Side-chain replacements in a nanobody against a peptidase C39-like protein

The target was a peptidase C39-like domain-containing protein from Hyphomicrobiales.

Target sequence: MKVEFQGGLDGLCGMYALVNAFMLFGHTDGEKVLREACRALSQSRWPEVLTEGTTFGDMQRMAKRCKEKLHTKNMEIRYPFKKNVPGTNKQYWERFDEIFSDEDAVCAIIGIWEPAAHWIIAVHYDGHMLFVDSTAGRPVSRKRRSSLYAGKRKARPTQWLIDPQELIVFYQV

Starting nanobody, numbered sequentially along the chain: QVQLVESGGGLVQVGGSLRLSCVVSGSYFSFYFVGWYRQAPGKRREMVADISPIGGTEYAGSVKGRFTISRDNAKKTSYLQMNNVKPEDTGVYYCRLTGKSSYWGQGTQVTVSS

Co-folded model of the target and the binder:
Amino acid sequence: MKVEFQGGLDGLCGMYALVNAFMLFGHTDGEKVLREACRALSQSRWPEVLTEGTTFGDMQRMAKRCKEKLHTKNMEIRYPFKKNVPGTNKQYWERFDEIFSDEDAVCAIIGIWEPAAHWIIAVHYDGHMLFVDSTAGRPVSRKRRSSLYAGKRKARPTQWLIDPQELIVFYQV
Amino acid sequence: QVQLVESGGGLVQVGGSLRLSCVVSGSYFSFYFVGWYRQAPGKRREMVADISPIGGTEYAGSVKGRFTISRDNAKKTSYLQMNNVKPEDTGVYYCRLTGKSSYWGQGTQVTVSS
Repeated sequence: MKVEFQGGLDGLCGMYALVNAFMLFGHTDGEKVLREACRALSQSRWPEVLTEGTTFGDMQRMAKRCKEKLHTKNMEIRYPFKKNVPGTNKQYWERFDEIFSDEDAVCAIIGIWEPAAHWIIAVHYDGHMLFVDSTAGRPVSRKRRSSLYAGKRKARPTQWLIDPQELIVFYQV
Repeated sequence: QVQLVESGGGLVQVGGSLRLSCVVSGSYFSFYFVGWYRQAPGKRREMVADISPIGGTEYAGSVKGRFTISRDNAKKTSYLQMNNVKPEDTGVYYCRLTGKSSYWGQGTQVTVSS
């Protein structure tokens, strides 16, 4: 019997989320994208990446390298909450909606603290944003905003807790 | 100026197979969910399957295990593989893109004969 733990020896969810974002922008070779993402991280990072997952800093380095080395000219990447983190769940979603009112804002990757350290992708769906879990090898699950909370503690036990700083937004240019 | 063109419909015997295609013209196909819907005479249009921009799929219970949705972003095309078809699969099949906006094709007829 094989036991897999998110954030343990299977800490690659952030890399897969990033690969999927690049594939949306026209790349057809996911392994090539994955290799460039891996090359963005120093050797000293790999024990932690494999056991705990990628940090927000790791994600930024991987995204920058992939955009540059894969010549992804139709993509711009922004980190709107890196320095100015929303203080409440209400402020988070108000600013999130403002970001995605821009016609060029295509998708986002967000960081999750609870129930486990994880990275998921937000995409447009029928006039709102849908949150898609991109973990390889299992069915993609879909979450609506009401299942997510961006405050210090969850308002309801069924919600996933977002790290409000960990927002990566992909624009088409 | 997004256009969706379904093809591959026709007559198929009970238990047979048919593959539908939806070819999309316009930029941004990769950013959209693709859904297949069907409408039988006298009934409401119902979702059959959809596939997210990153490949995750969902199916109606009545087709799960028999139908497979796929997408090819390079060709801007979605496929619906229909296996072991039943008379109740008869209807007009529509492709839908869903993202910031929604777009529909004109449909392709599938008729399952006994």

All structures and outcomes below were computed, and none was confirmed by experiment.

1. With F31Q+F33G in place, the binder was predicted to underperform the starting design, which remained the template. In CDR1, Gln31 kept the old contacts with target Leu24, Val106 and Gln172 and added hydrogen bonds. Gly33, however, gave up a ring that had lain against target Val123, Tyr125, Leu130 and Arg142. The new polar contacts probably could not repay the lost hydrophobic packing.

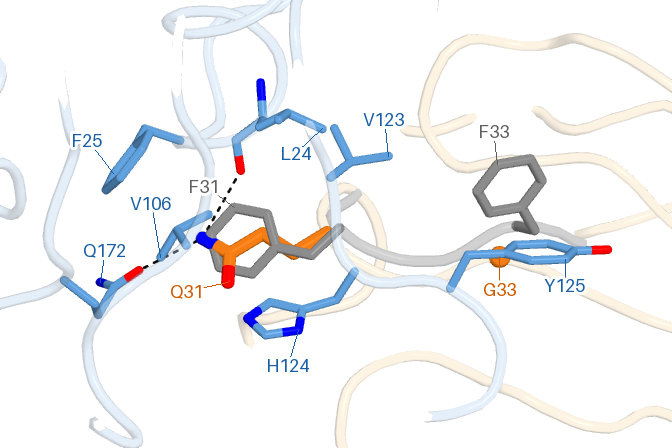
F31Q+F33G near target Leu24, Val106, Val123 and Tyr125, with old side chains gray, new ones orange and target residues blue. Only one of the repeated predictions is pictured each time, with dashes for its possible hydrogen bonds; a bond that most other predictions lack is treated as absent in the text.

2. The Y28T+T98N candidate showed improved predicted binding and became the template. In CDR1, Thr28 relinquished the tyrosine's contact with target Gln172. In CDR3, Asn98 lay against target Tyr125 and Asp126, as threonine had, and added a hydrogen bond to the Asp126 backbone. Binder Pro53 also reached target Leu24. Neither replacement could be credited alone, but Tyr28 appeared dispensable.

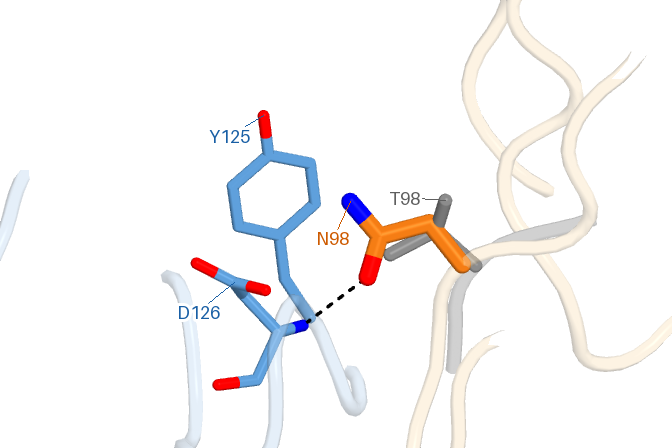
T98N beside target Tyr125 and Asp126.

3. P53T+G99A was flagged for a possible large loss of affinity. No reliable complex was obtained. In the template, Pro53 of CDR2 rested on target Leu24 and Val123, while Gly99 of CDR3 made backbone hydrogen bonds with target Asp126 and Gly127. Glycine allows backbone angles that other residues resist, so even a methyl group may have been costly, although the polar threonine could also have contributed.

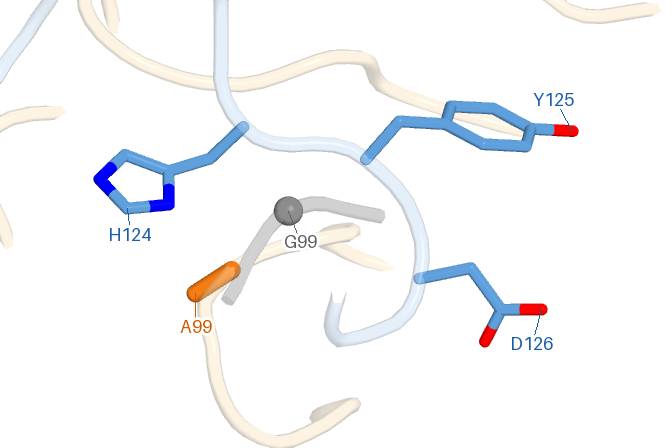
G99A beside target His124, Tyr125 and Asp126.

4. If F33L+G99M were made, the model indicated, the binder would bind far worse. Again it could not be placed with confidence. Leucine lacked the flat ring that had spanned target Val123, Tyr125, Leu130 and Arg142, and methionine added bulk at the backbone pairing with Asp126 and Gly127. Either could have disturbed the fit.

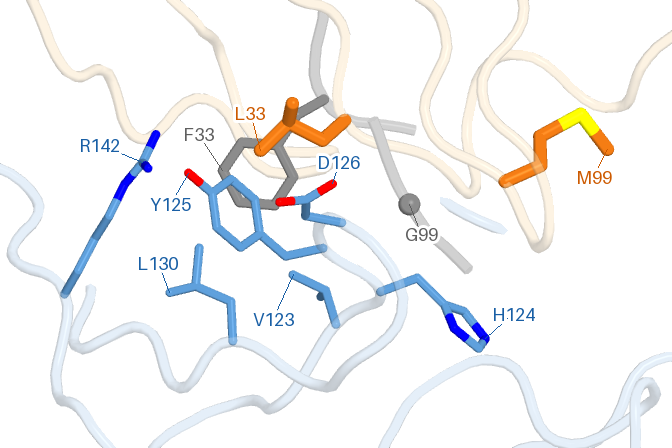
F33L+G99M near target Val123, Tyr125, Asp126, Leu130 and Arg142.

5. With E58R+K100E in place, predicted binding fell far below the template's. The model found no dependable binding position. Glu58 in CDR2 had formed a salt bridge with target Arg142, and Lys100 in CDR3 had donated hydrogen bonds to the backbone of target Phe100 and Asp102. Both charge reversals plausibly turned attraction into repulsion.

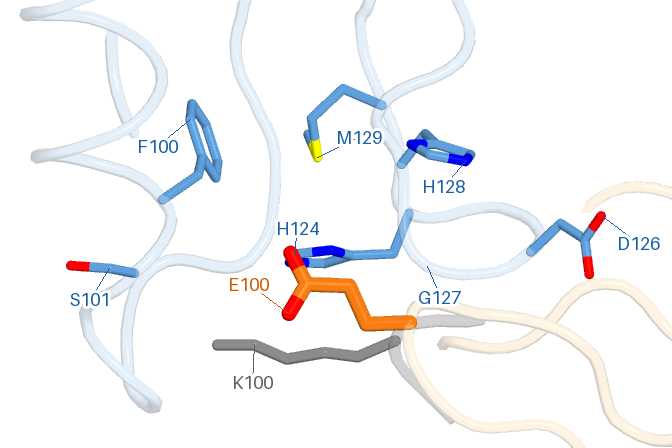
K100E, laid onto the earlier design's pose, near target Phe100, Ser101 and His124.

6. The P53Y+G99N candidate showed greatly reduced predicted binding. Tyr53 kept the proline's contacts and reached target Asn20, although neighboring Ile54 lost target Val132. Asn99 preserved the backbone hydrogen bonds and touched target His124. The contacts did little to explain so large a decline, and loop strain was one possibility.

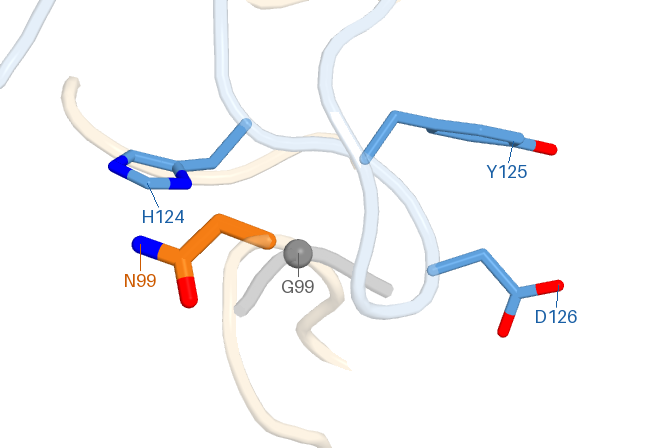
G99N beside target His124, Tyr125 and Asp126.

7. D50E+N98F signaled a possible steep drop in affinity. Glu50 in CDR2 retained the salt bridge to target Arg142, but Phe98 left Tyr125 and Asp126 for Leu130. The binder shifted, and its Phe33 exchanged target Val123, Tyr125 and Arg142 for Val132 and Val140. One or both larger side chains apparently did not fit the original arrangement.

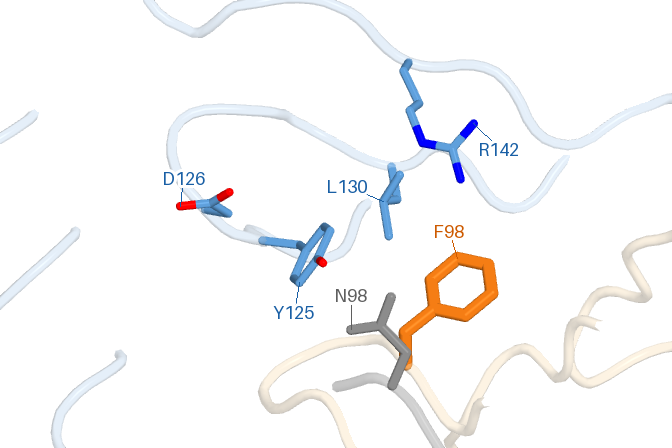
N98F near target Tyr125, Asp126, Leu130 and Arg142.

8. Given T57A+N98S, the binder was expected to bind about equally well, and the template was retained. Position 57 in CDR2 only grazed target Arg142 before and after. Ser98 stayed against target Tyr125 but lost Asp126, which gained a hydrogen bond from binder Ser102. The asparagine's hydrogen bond therefore seemed replaceable.

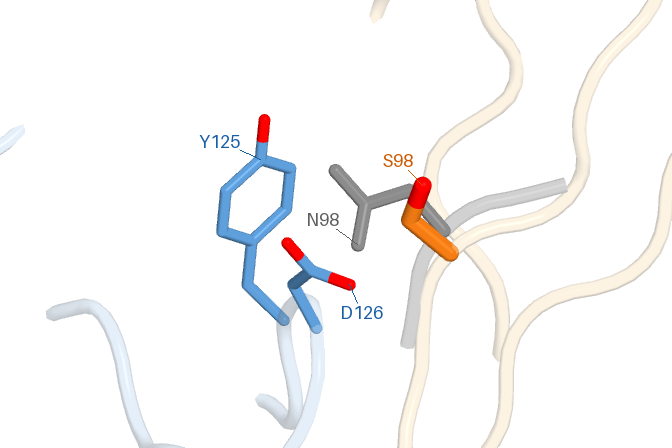
N98S beside target Tyr125 and Asp126.

9. With D50T+N98Y in place, the binder was predicted to fall far short of the template. No trustworthy complex emerged. Threonine removed a charge that had paired with target Arg142, while tyrosine put a large ring where asparagine had fitted against Tyr125 and Asp126. Lost attraction and crowding were both plausible causes.

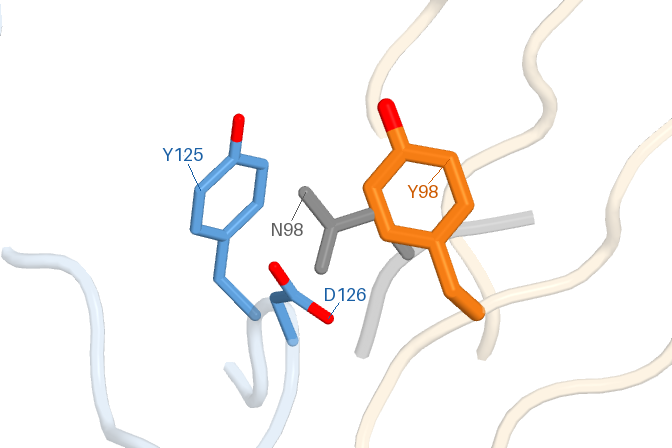
N98Y beside target Tyr125 and Asp126.

10. The E58Y+G99H candidate showed much weaker modelled binding. The uncharged Tyr58 lost the salt bridge and scarcely reached target Arg142. His99 kept the backbone hydrogen bonds and met target His124, while binder Pro53 lost target Val123. The missing ion pair offered one explanation, though it could not be separated from the loss of glycine.

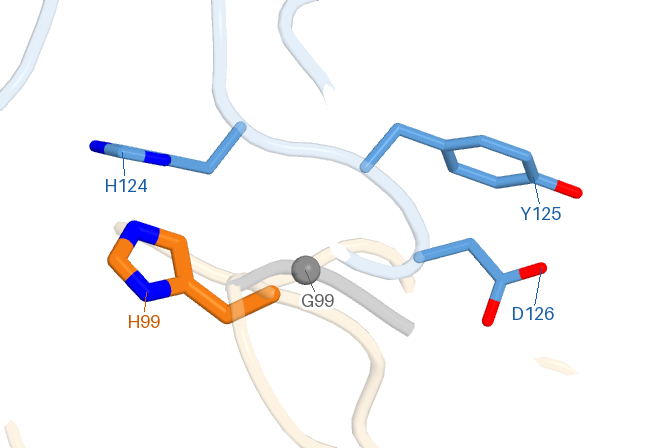
G99H beside target His124, Tyr125 and Asp126.

11. F31R+G99S was flagged for a possible large affinity loss. Arg31 still lay against target Leu24 and Val106 and gained hydrogen bonds to the Leu24 backbone and Gln172. Ser99 preserved the backbone pairing, but binder Ser30 and Pro53 both lost their hold on Leu24. A charged group probably suited this largely nonpolar patch less than phenylalanine did, and serine may have added a cost of its own.

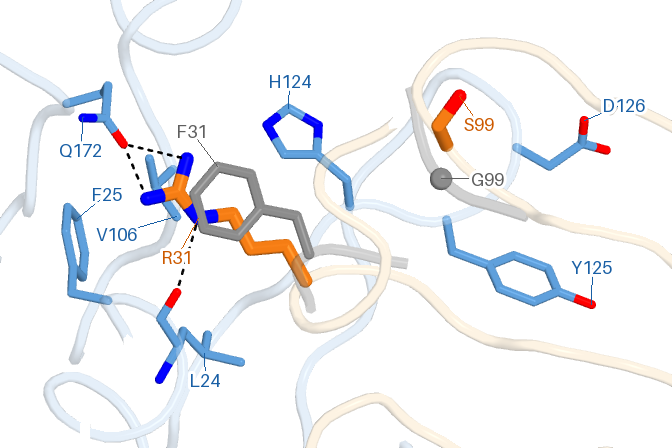
F31R+G99S near target Leu24, Val106, Asp126 and Gln172.

12. If S30V+G99N were made, binding was predicted to be far worse. Val30 in CDR1 lost the serine's hydrogen bond to the backbone of target Leu24 and made little contact in return. Asn99 behaved as in candidate 6. Two poor results with different partners cast suspicion on this replacement, although its backbone hydrogen bonds survived.

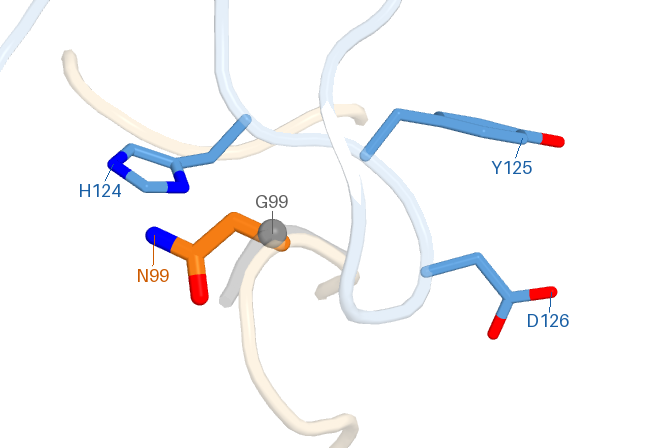
G99N near target His124, Tyr125 and Asp126.

13. With S52D+N98F in place, the binder was computed to underperform the template by a wide margin. Ser52 in CDR2 had only brushed target Arg142, whereas Asp52 formed a salt bridge with it. Phe98 stayed against target Tyr125 and Asp126 without the hydrogen bond. Since Ser98 had lost that bond harmlessly, the ring's bulk, or a third acid crowding Arg142, seemed a likelier cause.

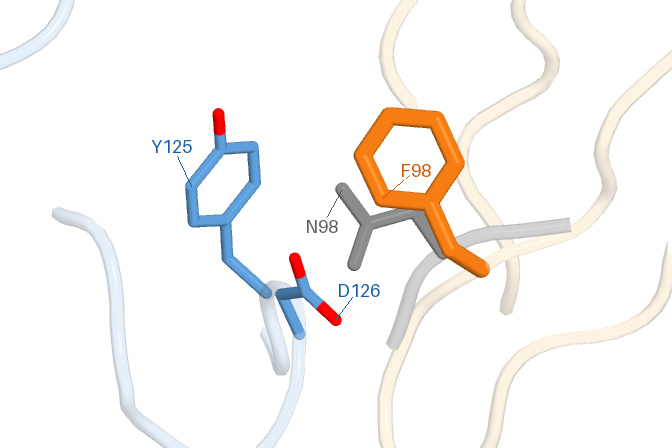
N98F beside target Tyr125 and Asp126.

14. The F31L+G56T candidate showed sharply reduced predicted binding. Its position on the target was uncertain. Leucine kept position 31 hydrophobic but removed the ring that had covered target Leu24, Val106 and Gln172. Gly56 in CDR2 had only skimmed target Val140 and Arg142, so any penalty from threonine may have involved loop shape.

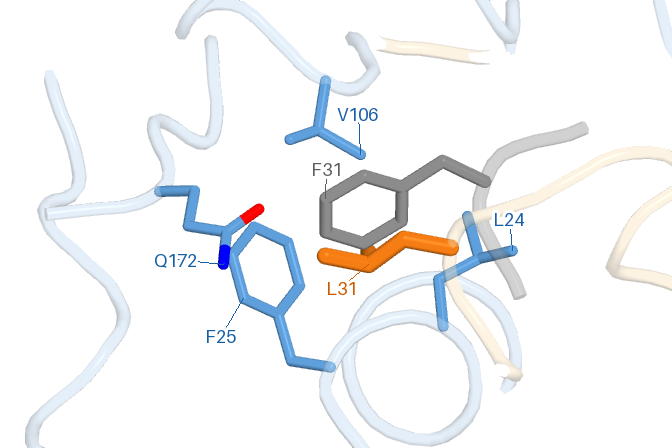
F31L near target Leu24, Phe25, Val106 and Gln172.

15. S30P+K100R was flagged for a possible affinity gain and became the template. Pro30 traded the serine's hydrogen bond for packing against target Leu24. Arg100 kept the lysine's hydrogen bonds, added others to target His124 and the Ala105 backbone, and lay against Glu103. Binder Ile54 also gained target Leu24 and Ile121. Arginine can donate hydrogen bonds in several directions, and proline may have steadied CDR1, but their shares were not separable.

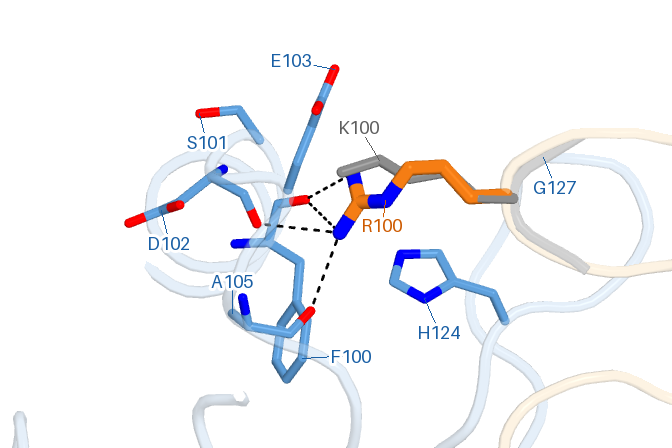
K100R near target Phe100, Asp102, Glu103, Ala105 and His124.

16. If R96K+G99H were made, the binder was expected to bind far worse than the new template. Arg96 in CDR3 had formed a salt bridge with target Asp126, which the shorter lysine hardly reached. His99 again kept the backbone pairing, while binder Pro53 lost target Leu24. Positive charge alone seemed insufficient at position 96, though the glycine replacement confounded that reading.

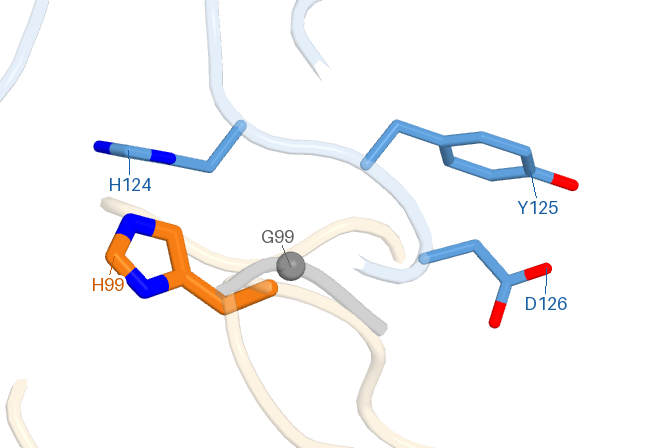
G99H near target His124, Tyr125 and Asp126.

17. With G99S+R100F in place, the binder was predicted to underperform the template. Ser99 made no stable contact, forfeiting the pairing with target Asp126 and Gly127. The binder's new Phe100 lay against target Ser101, Glu103 and His124 but lost all the arginine's hydrogen bonds. Added packing, including binder Tyr32 against His124, apparently did not compensate.

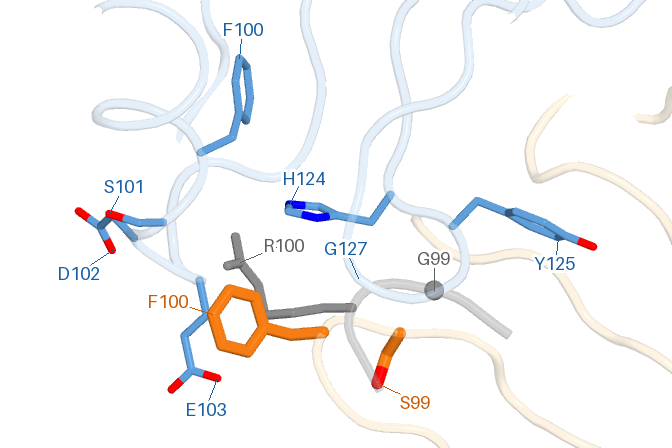
G99S+R100F near target Ser101, Glu103, His124 and Gly127.

18. The F31N+E58D candidate showed greatly reduced predicted binding. Phe31 had covered target Leu24, Phe25, Val106 and Gln172, whereas the small, polar Asn31 made only glancing contacts. Asp58 kept its charge but, being one carbon shorter, lost the salt bridge to target Arg142. Both side chains seemed to lack the necessary reach.

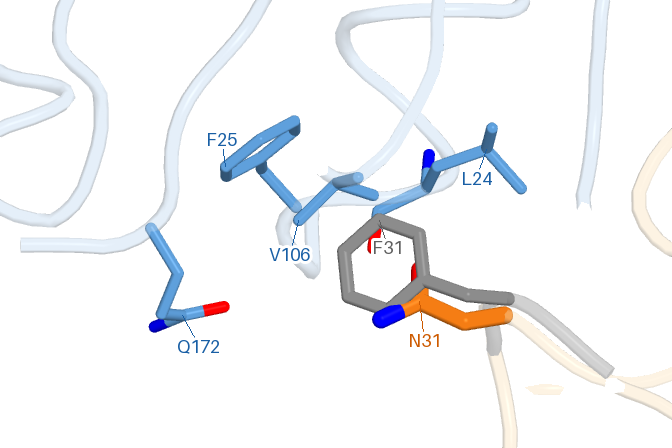
F31N near target Leu24, Phe25, Val106 and Gln172.

The best design was candidate 15, carrying Y28T+S30P+T98N+K100R. Its modelled interface was confident, and it was predicted to bind far better than the starting nanobody.

Final sequence: QVQLVESGGGLVQVGGSLRLSCVVSGSTFPFYFVGWYRQAPGKRREMVADISPIGGTEYAGSVKGRFTISRDNAKKTSYLQMNNVKPEDTGVYYCRLNGRSSYWGQGTQVTVSS

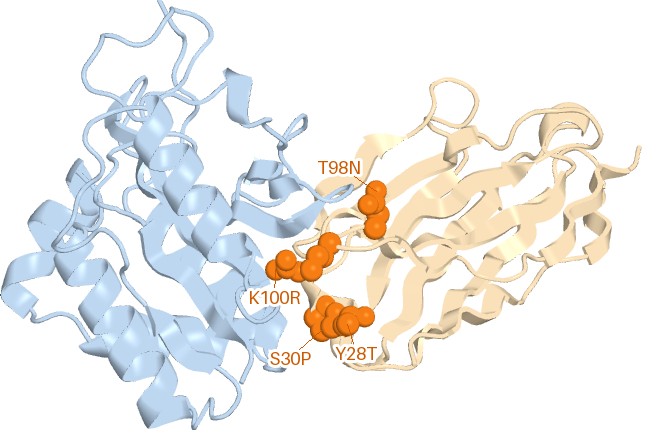
The whole final complex, with the target pale blue, the binder pale orange and side chains that differ from the start shown as orange spheres.

Because replacements came in pairs, the preferences at single positions remained inferences. The predictions favored a nonpolar binder surface, with Phe31 over target Leu24, Phe25 and Val106, and Phe33 over Val123, Tyr125 and Leu130. Pro30, Pro53 and Ile54 completed the packing around target Leu24. Around target Arg142, they favored the binder's acids Asp50 and Glu58, with Gly56 supplying a backbone hydrogen bond.

In CDR3, the predictions favored Arg96 opposite target Asp126, a small polar residue such as asparagine or serine at 98, and glycine at 99, paired with the backbone of target Asp126 and Gly127. At 100 they favored arginine, donating hydrogen bonds to target His124 and the backbone of Phe100, Asp102 and Ala105. Binder positions 28 and 57 appeared tolerant. The changes to avoid, by these predictions, were removing either phenylalanine ring, shortening or reversing the charged partners, placing an aromatic residue at 98, and adding any side chain at 99, where every candidate fared worse even when the backbone hydrogen bonds persisted.